Client: The target is a YtkA-like domain-containing protein from Rhodobacterales: MHWLLLVLLSIFALPDTAGAMDAIGKVRRERPADLDASTTVATRYGTLQASYETDFPELPLNSVHTWRLSLQDKNGLPVVGADIDLTADMPEHLHGMTTTPLIQESDTPGLYLVRGMNFHMPGYWEVTLDISGAGSRHLLRFNLIVGESQRAPEGRKADES

The starting nanobody, numbered sequentially, is: QVQLQESGGGLVQPGGSLRLSCAASGSTGRIMVMGWYRQAPGKQREQVATISLSGRTKYADSVKGRFTISRDNAKNTVYLQMNSLKPEDTAVYYCNAHTLDYRGDSDESWGQGTQVTVSS

Co-folded model of the target and the binder:
């Protein structure tokens, strides 16, 4: 009868994040170590799912392009008539996207064309969506890595969904 | 969870004005959107006005031109200036906030509500 490795749980003191949250969101933040750069994101309870596609295998650096943004409700049905606000910024640099995209609902239900996307600097970008649709308000965020692993373009559409 | 405390409700005559305040505290994430909703007896809760972190506002058609939402980022407080009040504005007004944490998870918080009564 032998007791037991005492597993010493080292409790690391987390560093104090003493920076006050600026309601404008202008506090510099480092990139998360476990970054999820999926092109499909959903609300916590699955009430809304968003996916984006482009014509490129990787997100273009410093090139104006269009996102095809698809919205689905909790039943997998397309979300029509959504009011979508999009912002993009680089938390590590306190800079935002220099263009203001126009968002237009396409003839395909649940598909929205986001014209005028432009990532002018390589690195970590956050694209935040404020969506009024499917009966409520939803916040979603895409995490992007732009330009850090780019190779010469292959000329094919980026479709990894 | 964000905690929301409303104030400024009350009784007012038609044509009068009130200013609602909602102070937010306890957030561990960015408060991306704050707003006001209202519920009259026997009716469903409806959006009145919202303001995003960047300052973009949205209003219900029934209040456009009469109500103004504003945000004091230093105080984490949202205001609703209600002018030209009508009896149909009578309701409990609820503050609402949407947060987004560092992992991208969103959450929604509600205040307990403040009564606004517009009556002769």
């Amino acid at each position: 009868m032998h007791w037991l490795l005492l597993v010493l749980l080292s409790i690391f003191a987390l560093p104090d994040t003493a920076g006050a949250m600026d309601a404008i969101g202008k506090v510099r933040r480092e990139r998360p170590a476990d970054l999820d750069a999926s092109t499909t994101v959903a609300t916590r309870y699955g009430t809304l799912q968003a996916s984006y596609e482009t014509d490129f295998p990787e997100l273009p650096l410093n090139s104006v392009h269009t996102w095809r943004l698809s919205l689905q409700d909790k039943n997998g049905l397309p979300v029509v008539g959504a009011d979508i606000d999009l912002t993009a910024d680089m938390p590590e640099h306190l800079h935002g996207m220099t263009t203001t995209p126009l968002i237009q609902e396409s003839d395909t239900p649940g598909l929205y064309l986001v014209r005028g996307m432009n990532f002018h600097m390589p690195g970590y970008w956050e694209v935040t969506l404020d969506i009024s649709g499917a009966g409520s308000r939803h916040l979603l965020r895409f995490n992007l890595i732009v330009g850090e692993s780019q190779r010469a373009p292959e000329g094919r559409k980026a479709d990894e969904s | 969870q964000v905690q929301l405390q409303e104030s400024g409700g009350g009784l007012v005559q038609p044509g009068g004005s009130l200013r609602l305040s909602c102070a937010a505290s306890g957030s561990t994430g960015r408060i991306m959107v704050m707003g006001w909703y209202r519920q009259a007896p026997g009716k469903q809760r409806e959006q009145v006005a919202t303001i995003s972190l960047s300052g973009r506002t949205k209003y219900a058609d029934s209040v456009k031109g009469r109500f103004t939402i504003s945000r004091d980022n230093a105080k984490n407080t949202v205001y609703l200036q209600m002018n030209s009040l009508k009896p149909e504005d009578t309701a409990v007004y609820y503050c609402n906030a949407h947060t987004l944490d560092y992992r991208g998870d969103s959450d929604e918080s509600w205040g307990q509500g403040t009564q606004v009564t517009v009556s002769s």

Consultant: All structures and binding effects here are computed predictions, not experimental findings.

Client: Is the R56L/L100Y candidate a stronger binder than the starting design, our reference?

Consultant: No, it is predicted to be far weaker. In the reference, binder Arg56 in CDR2 forms salt bridges with target Asp83 and Asp85, while Leu100 in CDR3 rests against target Arg141. The candidate has no reliable placement. Lost charge pairing or tyrosine's bulk could be responsible.

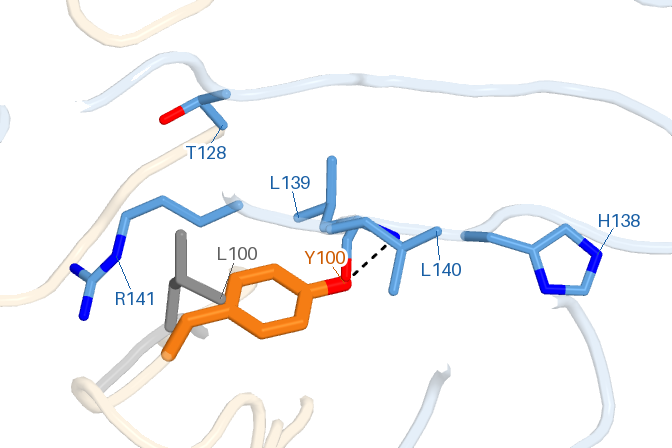
L100Y near target Leu139 and Arg141, with the old side chain gray, the new one orange and target residues blue. Each close-up shows one of several predicted models, with close polar atoms joined by dashes; the discussion ignores those that don't recur across predictions.

Client: Does V33D/T50D make a worse binder?

Consultant: Yes, predicted binding is worse. Binder Val33 in CDR1 and Thr50 in CDR2 both lie against target Arg137, and Thr50 hydrogen-bonds to it. Aspartates might seem natural partners, but no dependable pose emerges. Perhaps burying their charges costs more than pairing repays.

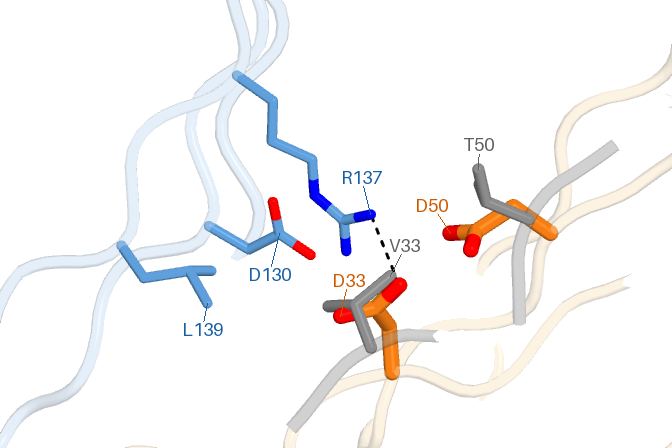
V33D/T50D near target Asp130, Arg137 and Leu139.

Client: Tell me plainly whether S27N/S106N helps or harms.

Consultant: It harms predicted binding. Binder Ser27 in CDR1 has no lasting contact, and Ser106 in CDR3 only grazes target Leu139. The candidate's placement is uncertain, which such thin contacts do not explain.

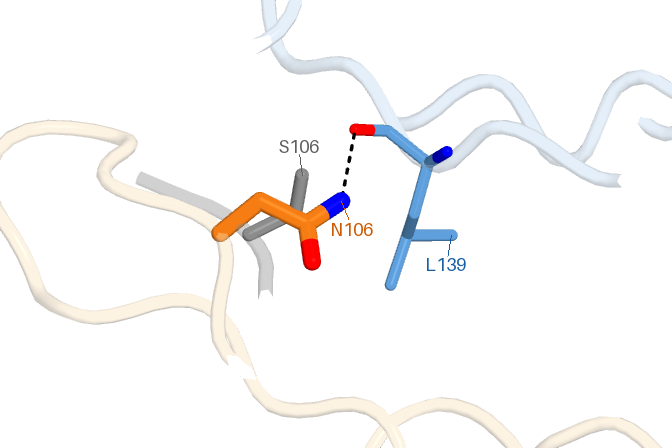
S106N near target Leu139.

Client: How does L53F/L100P affect recognition of the target?

Consultant: Predicted recognition suffers greatly. Binder Leu53 in CDR2 sits against target Ala23 and Ile24, and Leu100 against Arg141, but the candidate finds no settled pose. Phenylalanine may crowd its site, or proline may distort CDR3.

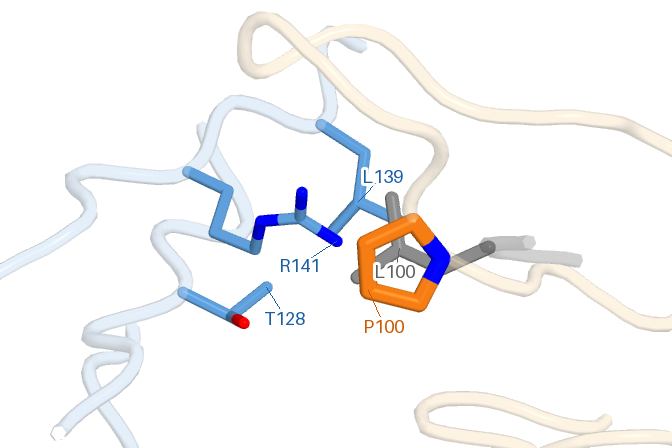
L100P near target Thr128, Leu139 and Arg141.

Client: Is L53M/L100W stronger than the reference?

Consultant: No, it is modelled as far weaker, with no trustworthy placement. Both replacements are hydrophobic, so that property alone seems insufficient to reproduce the leucines' packing on target Ala23, Ile24 and Arg141. Tryptophan may simply be too large.

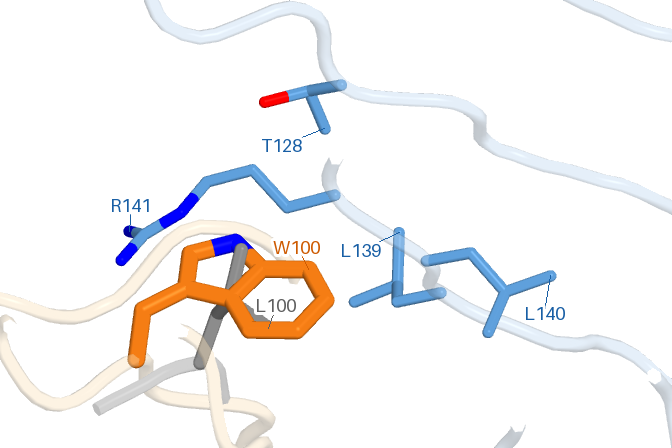
L100W near target Leu139, Leu140 and Arg141.

Client: Is the binder worse after I31F/S106L?

Consultant: Yes, far worse in the prediction. Binder Ile31 in CDR1 has no steady contact to lose, and Ser106 just brushes target Leu139. Both side chains grow, and the pose becomes uncertain. Altered loop shapes are possible, but the contacts give no answer.

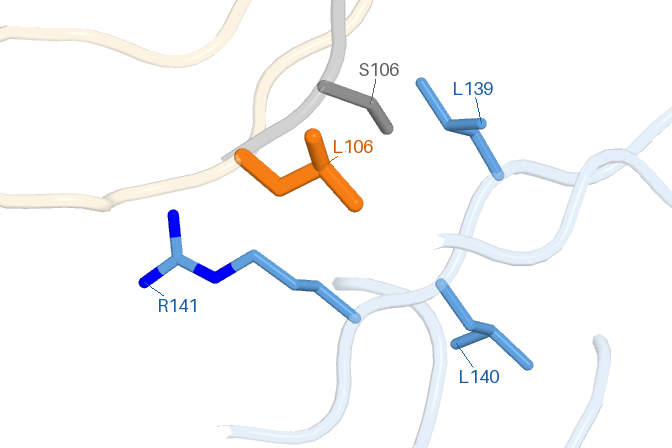
S106L near target Leu139, Leu140 and Arg141.

Client: Does R56P/Y102F help or harm?

Consultant: It is expected to harm binding, and no clear pose forms. Binder Tyr102 in CDR3 hydrogen-bonds to target Arg141 through its backbone, which phenylalanine could also do. I therefore suspect proline, which cannot make Arg56's salt bridges, though neither replacement is isolated.

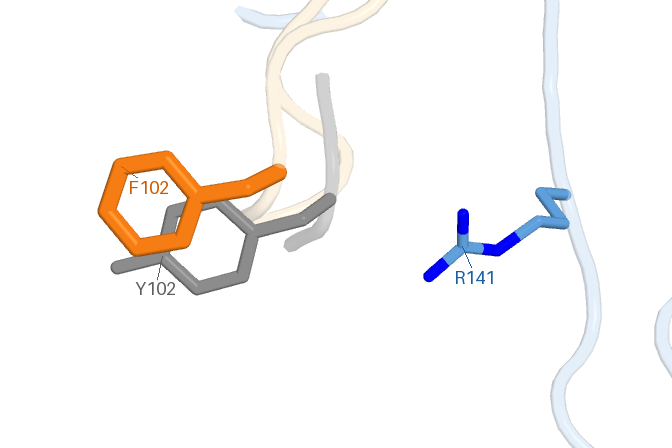
Y102F near target Arg141, with the candidate laid onto the reference pose.

Client: Could you help me understand what Y102E/S106V does to recognition?

Consultant: Predicted recognition falls sharply. Glutamate might appear to suit target Arg141, but binder Tyr102 makes that contact with its backbone. Valine adds a branched side chain where Ser106 skims target Leu139. The candidate cannot be placed reliably, for reasons the contacts leave open.

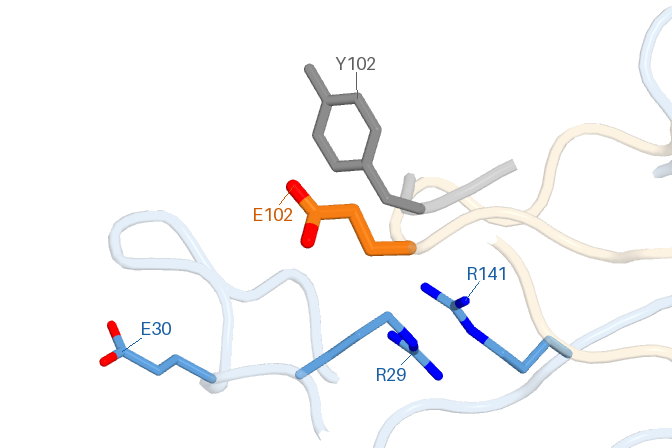
Y102E near target Arg29, Glu30 and Arg141.

Client: Is G29R/D101T a stronger binder?

Consultant: No, it is predicted to be weaker, without a definite pose. Binder Gly29 in CDR1 makes no regular contact, and Asp101 in CDR3 bonds to target Arg141 through its backbone. Losing glycine's flexibility could matter, as could adding positive charge near an arginine-rich surface.

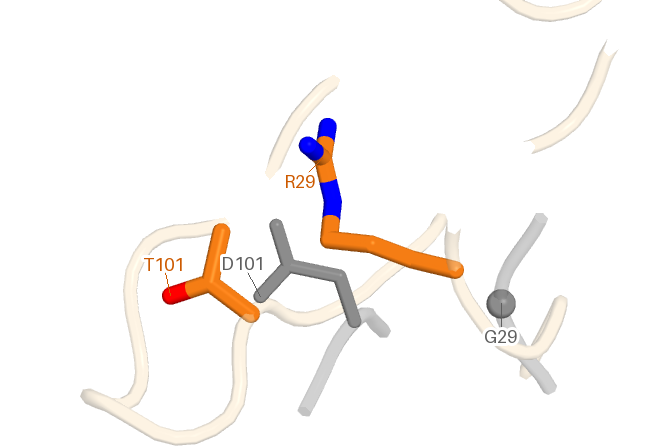
G29R/D101T, with no target residue close enough to draw.

Client: Does H98L/L100I bind worse than the reference?

Consultant: No, it is predicted to bind better and becomes the reference. In the binder's CDR3, Leu98 packs against target Arg137 and Leu139 as histidine did, and Ile100 keeps the contact with Arg141. The pose shifts, and framework Gln47 gains a hydrogen bond to target Arg137. Aliphatic side chains plausibly fit well against leucine and the arginines' hydrocarbon stems, though the credit belongs to the pair.

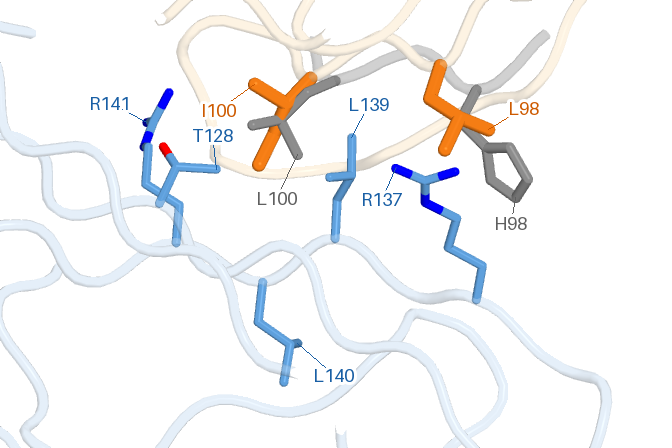
H98L/L100I near target Arg137, Leu139 and Arg141.

Client: Plainly, does T99L/S106Y help or harm?

Consultant: It harms predicted binding severely. In the new reference, binder Thr99 in CDR3 lightly touches target Leu139, and Ser106 sits snugly against it. With larger residues, no convincing pose remains, perhaps because space is limited.

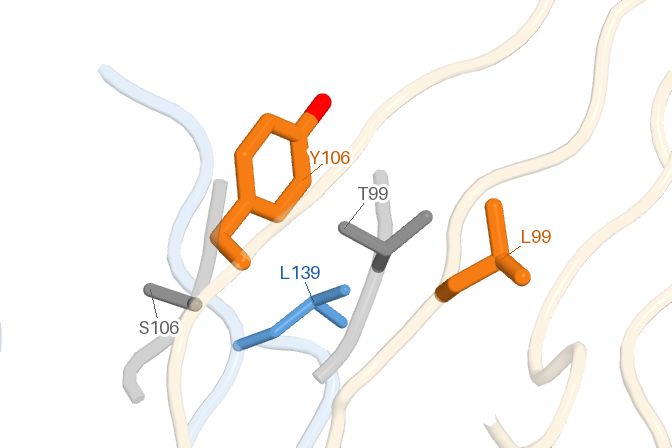
T99L/S106Y near target Leu139.

Client: I wonder how R30S/L53T affects recognition.

Consultant: Predicted recognition improves, and both replacements carry forward. Binder Arg30 in CDR1 forms salt bridges with target Asp89 and Glu126 but lies near the like-charged target Arg29. Serine gives up attraction and repulsion alike. Thr53 grazes target Ile24, where Leu53 also skims Gly25 and Asp89.

As the pose shifts, binder Ile100 gains packing on target Leu139 and Leu140, while Tyr102 loses its backbone bond and Ser106 its close packing. The smaller residues may let CDR3 settle more favorably.

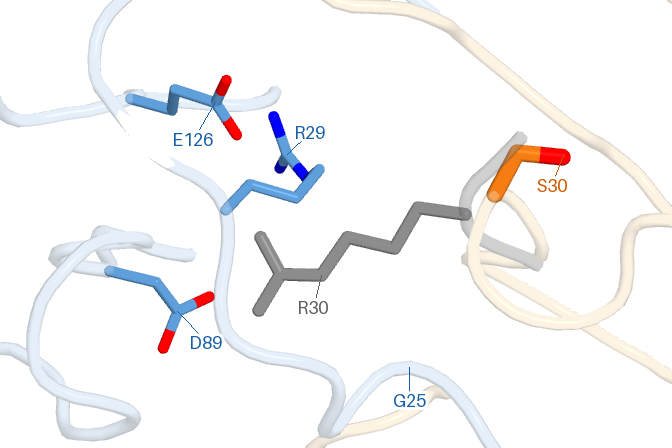
R30S near target Arg29, Asp89 and Glu126.

Client: Is D101E/S106I stronger than this reference?

Consultant: No, it is computed to be far weaker. Binder Glu101 loses aspartate's faint contact with target Arg141, while Ile106 packs on Leu139 and makes a backbone hydrogen bond to Arg44. The pose moves, giving binder Arg103 a salt bridge to target Asp36 but separating Leu98 from target Arg137. The new contacts may not compensate for that lost packing.

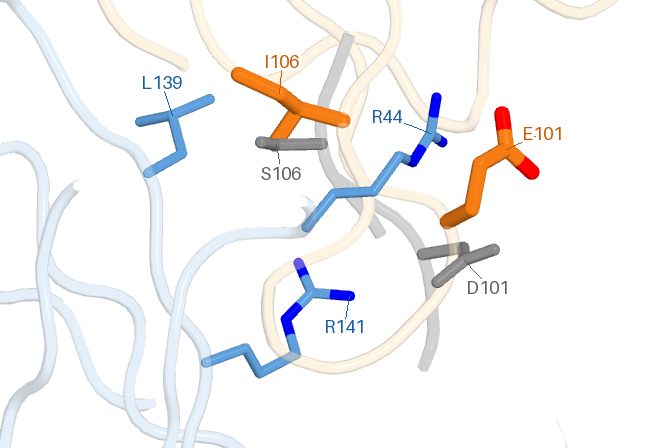
D101E/S106I near target Arg44, Leu139 and Arg141.

Client: Is binding worse after R56H/S106W?

Consultant: Yes, predicted binding is far worse. Binder His56 still lies against target Asp85, but a hydrogen bond replaces the salt bridge. Trp106 packs on target Leu139, and Val33 gains contact with target Asp130. Histidine is mostly neutral, so lost charge pairing may outweigh the extra packing, or tryptophan may carry its own cost.

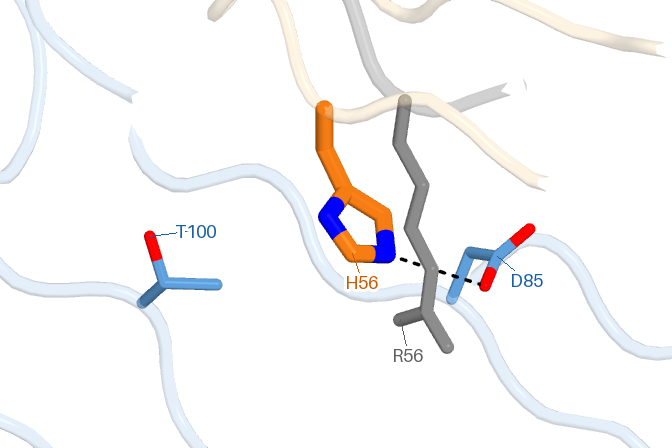
R56H near target Asp85 and Thr100.

Client: Does T53M/I100N help or harm?

Consultant: It does great harm in the prediction, leaving the pose unresolved. Binder Thr53 only brushes target Ile24, whereas Ile100 nestles against Leu139, Leu140 and Arg141. Polar asparagine probably suits that patch poorly, though methionine may contribute too.

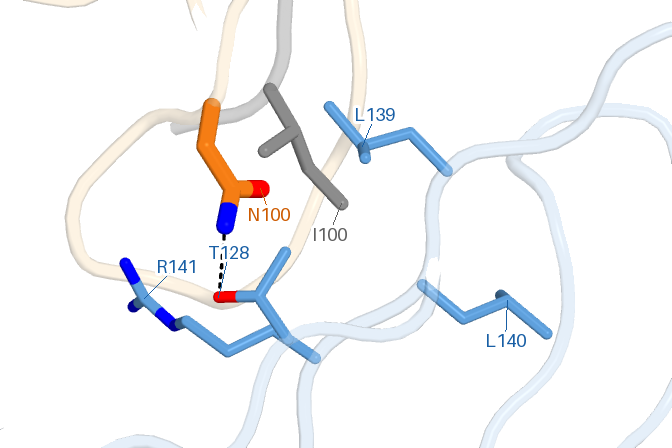
I100N near target Leu139, Leu140 and Arg141.

Client: What does K58D/D105K do to recognition?

Consultant: Predicted recognition improves greatly, and both replacements stay. Binder Lys58 in CDR2 pairs with target Asp83 and Asp85 but sits near the positive Arg137. Asp58 instead hydrogen-bonds to target Ser132. In CDR3, Asp105 hardly reaches target Arg44, whereas Lys105 forms a salt bridge with Asp36.

The pose shifts. Binder Val33 packs on target Arg137, Tyr37 bonds to that residue's backbone, and Gln47 packs on Ser136. Gln47's earlier bond to Arg137 goes, as do Arg56's bridge to Asp85 and binder Arg71's packing on Ile24. Relieved repulsion and the new charge pair may both help.

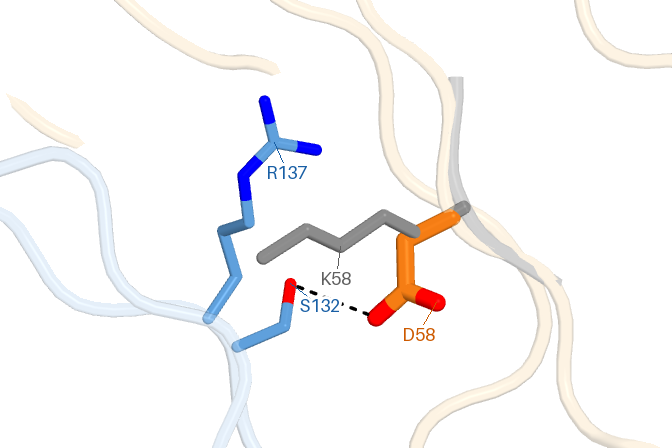
K58D near target Ser132 and Arg137, with the old binder laid onto the new pose.

Client: Which design is best overall?

Consultant: The one carrying R30S/L53T/K58D/H98L/L100I/D105K, which has a confidently modelled interface and is predicted to bind far better than the start: QVQLQESGGGLVQPGGSLRLSCAASGSTGSIMVMGWYRQAPGKQREQVATISTSGRTDYADSVKGRFTISRDNAKNTVYLQMNSLKPEDTAVYYCNALTIDYRGKSDESWGQGTQVTVSS

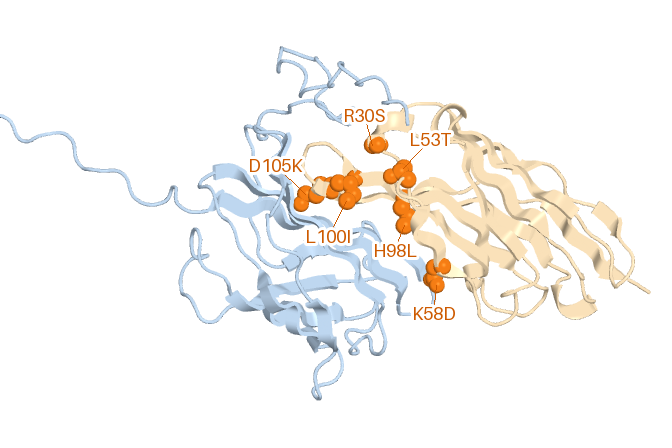
The final complex, with the target pale blue, the binder pale orange and side chains that differ from the start as orange spheres.

Client: So what does this target want from a binder?

Consultant: The predictions favor medium-sized aliphatic side chains along the target strand from Arg137 to Arg141, supplied by binder Met32, Val33, Leu98 and Ile100. Around them, binder Thr50 hydrogen-bonds to Arg137, Tyr37 and Gln47 to its backbone, and Ser106 to the backbone of Leu139.

They also favor carefully placed charges. Binder Arg56 ends up paired with target Asp83 and Asp130, Lys105 with Asp36, and Asp107 with Arg44, while Asp58 bonds to Ser132. Small polar residues appear to suit binder positions 30 and 53.

Candidates fare worse in the predictions when they replace Arg56, enlarge Ser106, put aspartates at 33 and 50, or put an aromatic residue, proline or asparagine at 100. Since every replacement comes paired with another, these preferences are inferences rather than isolated effects.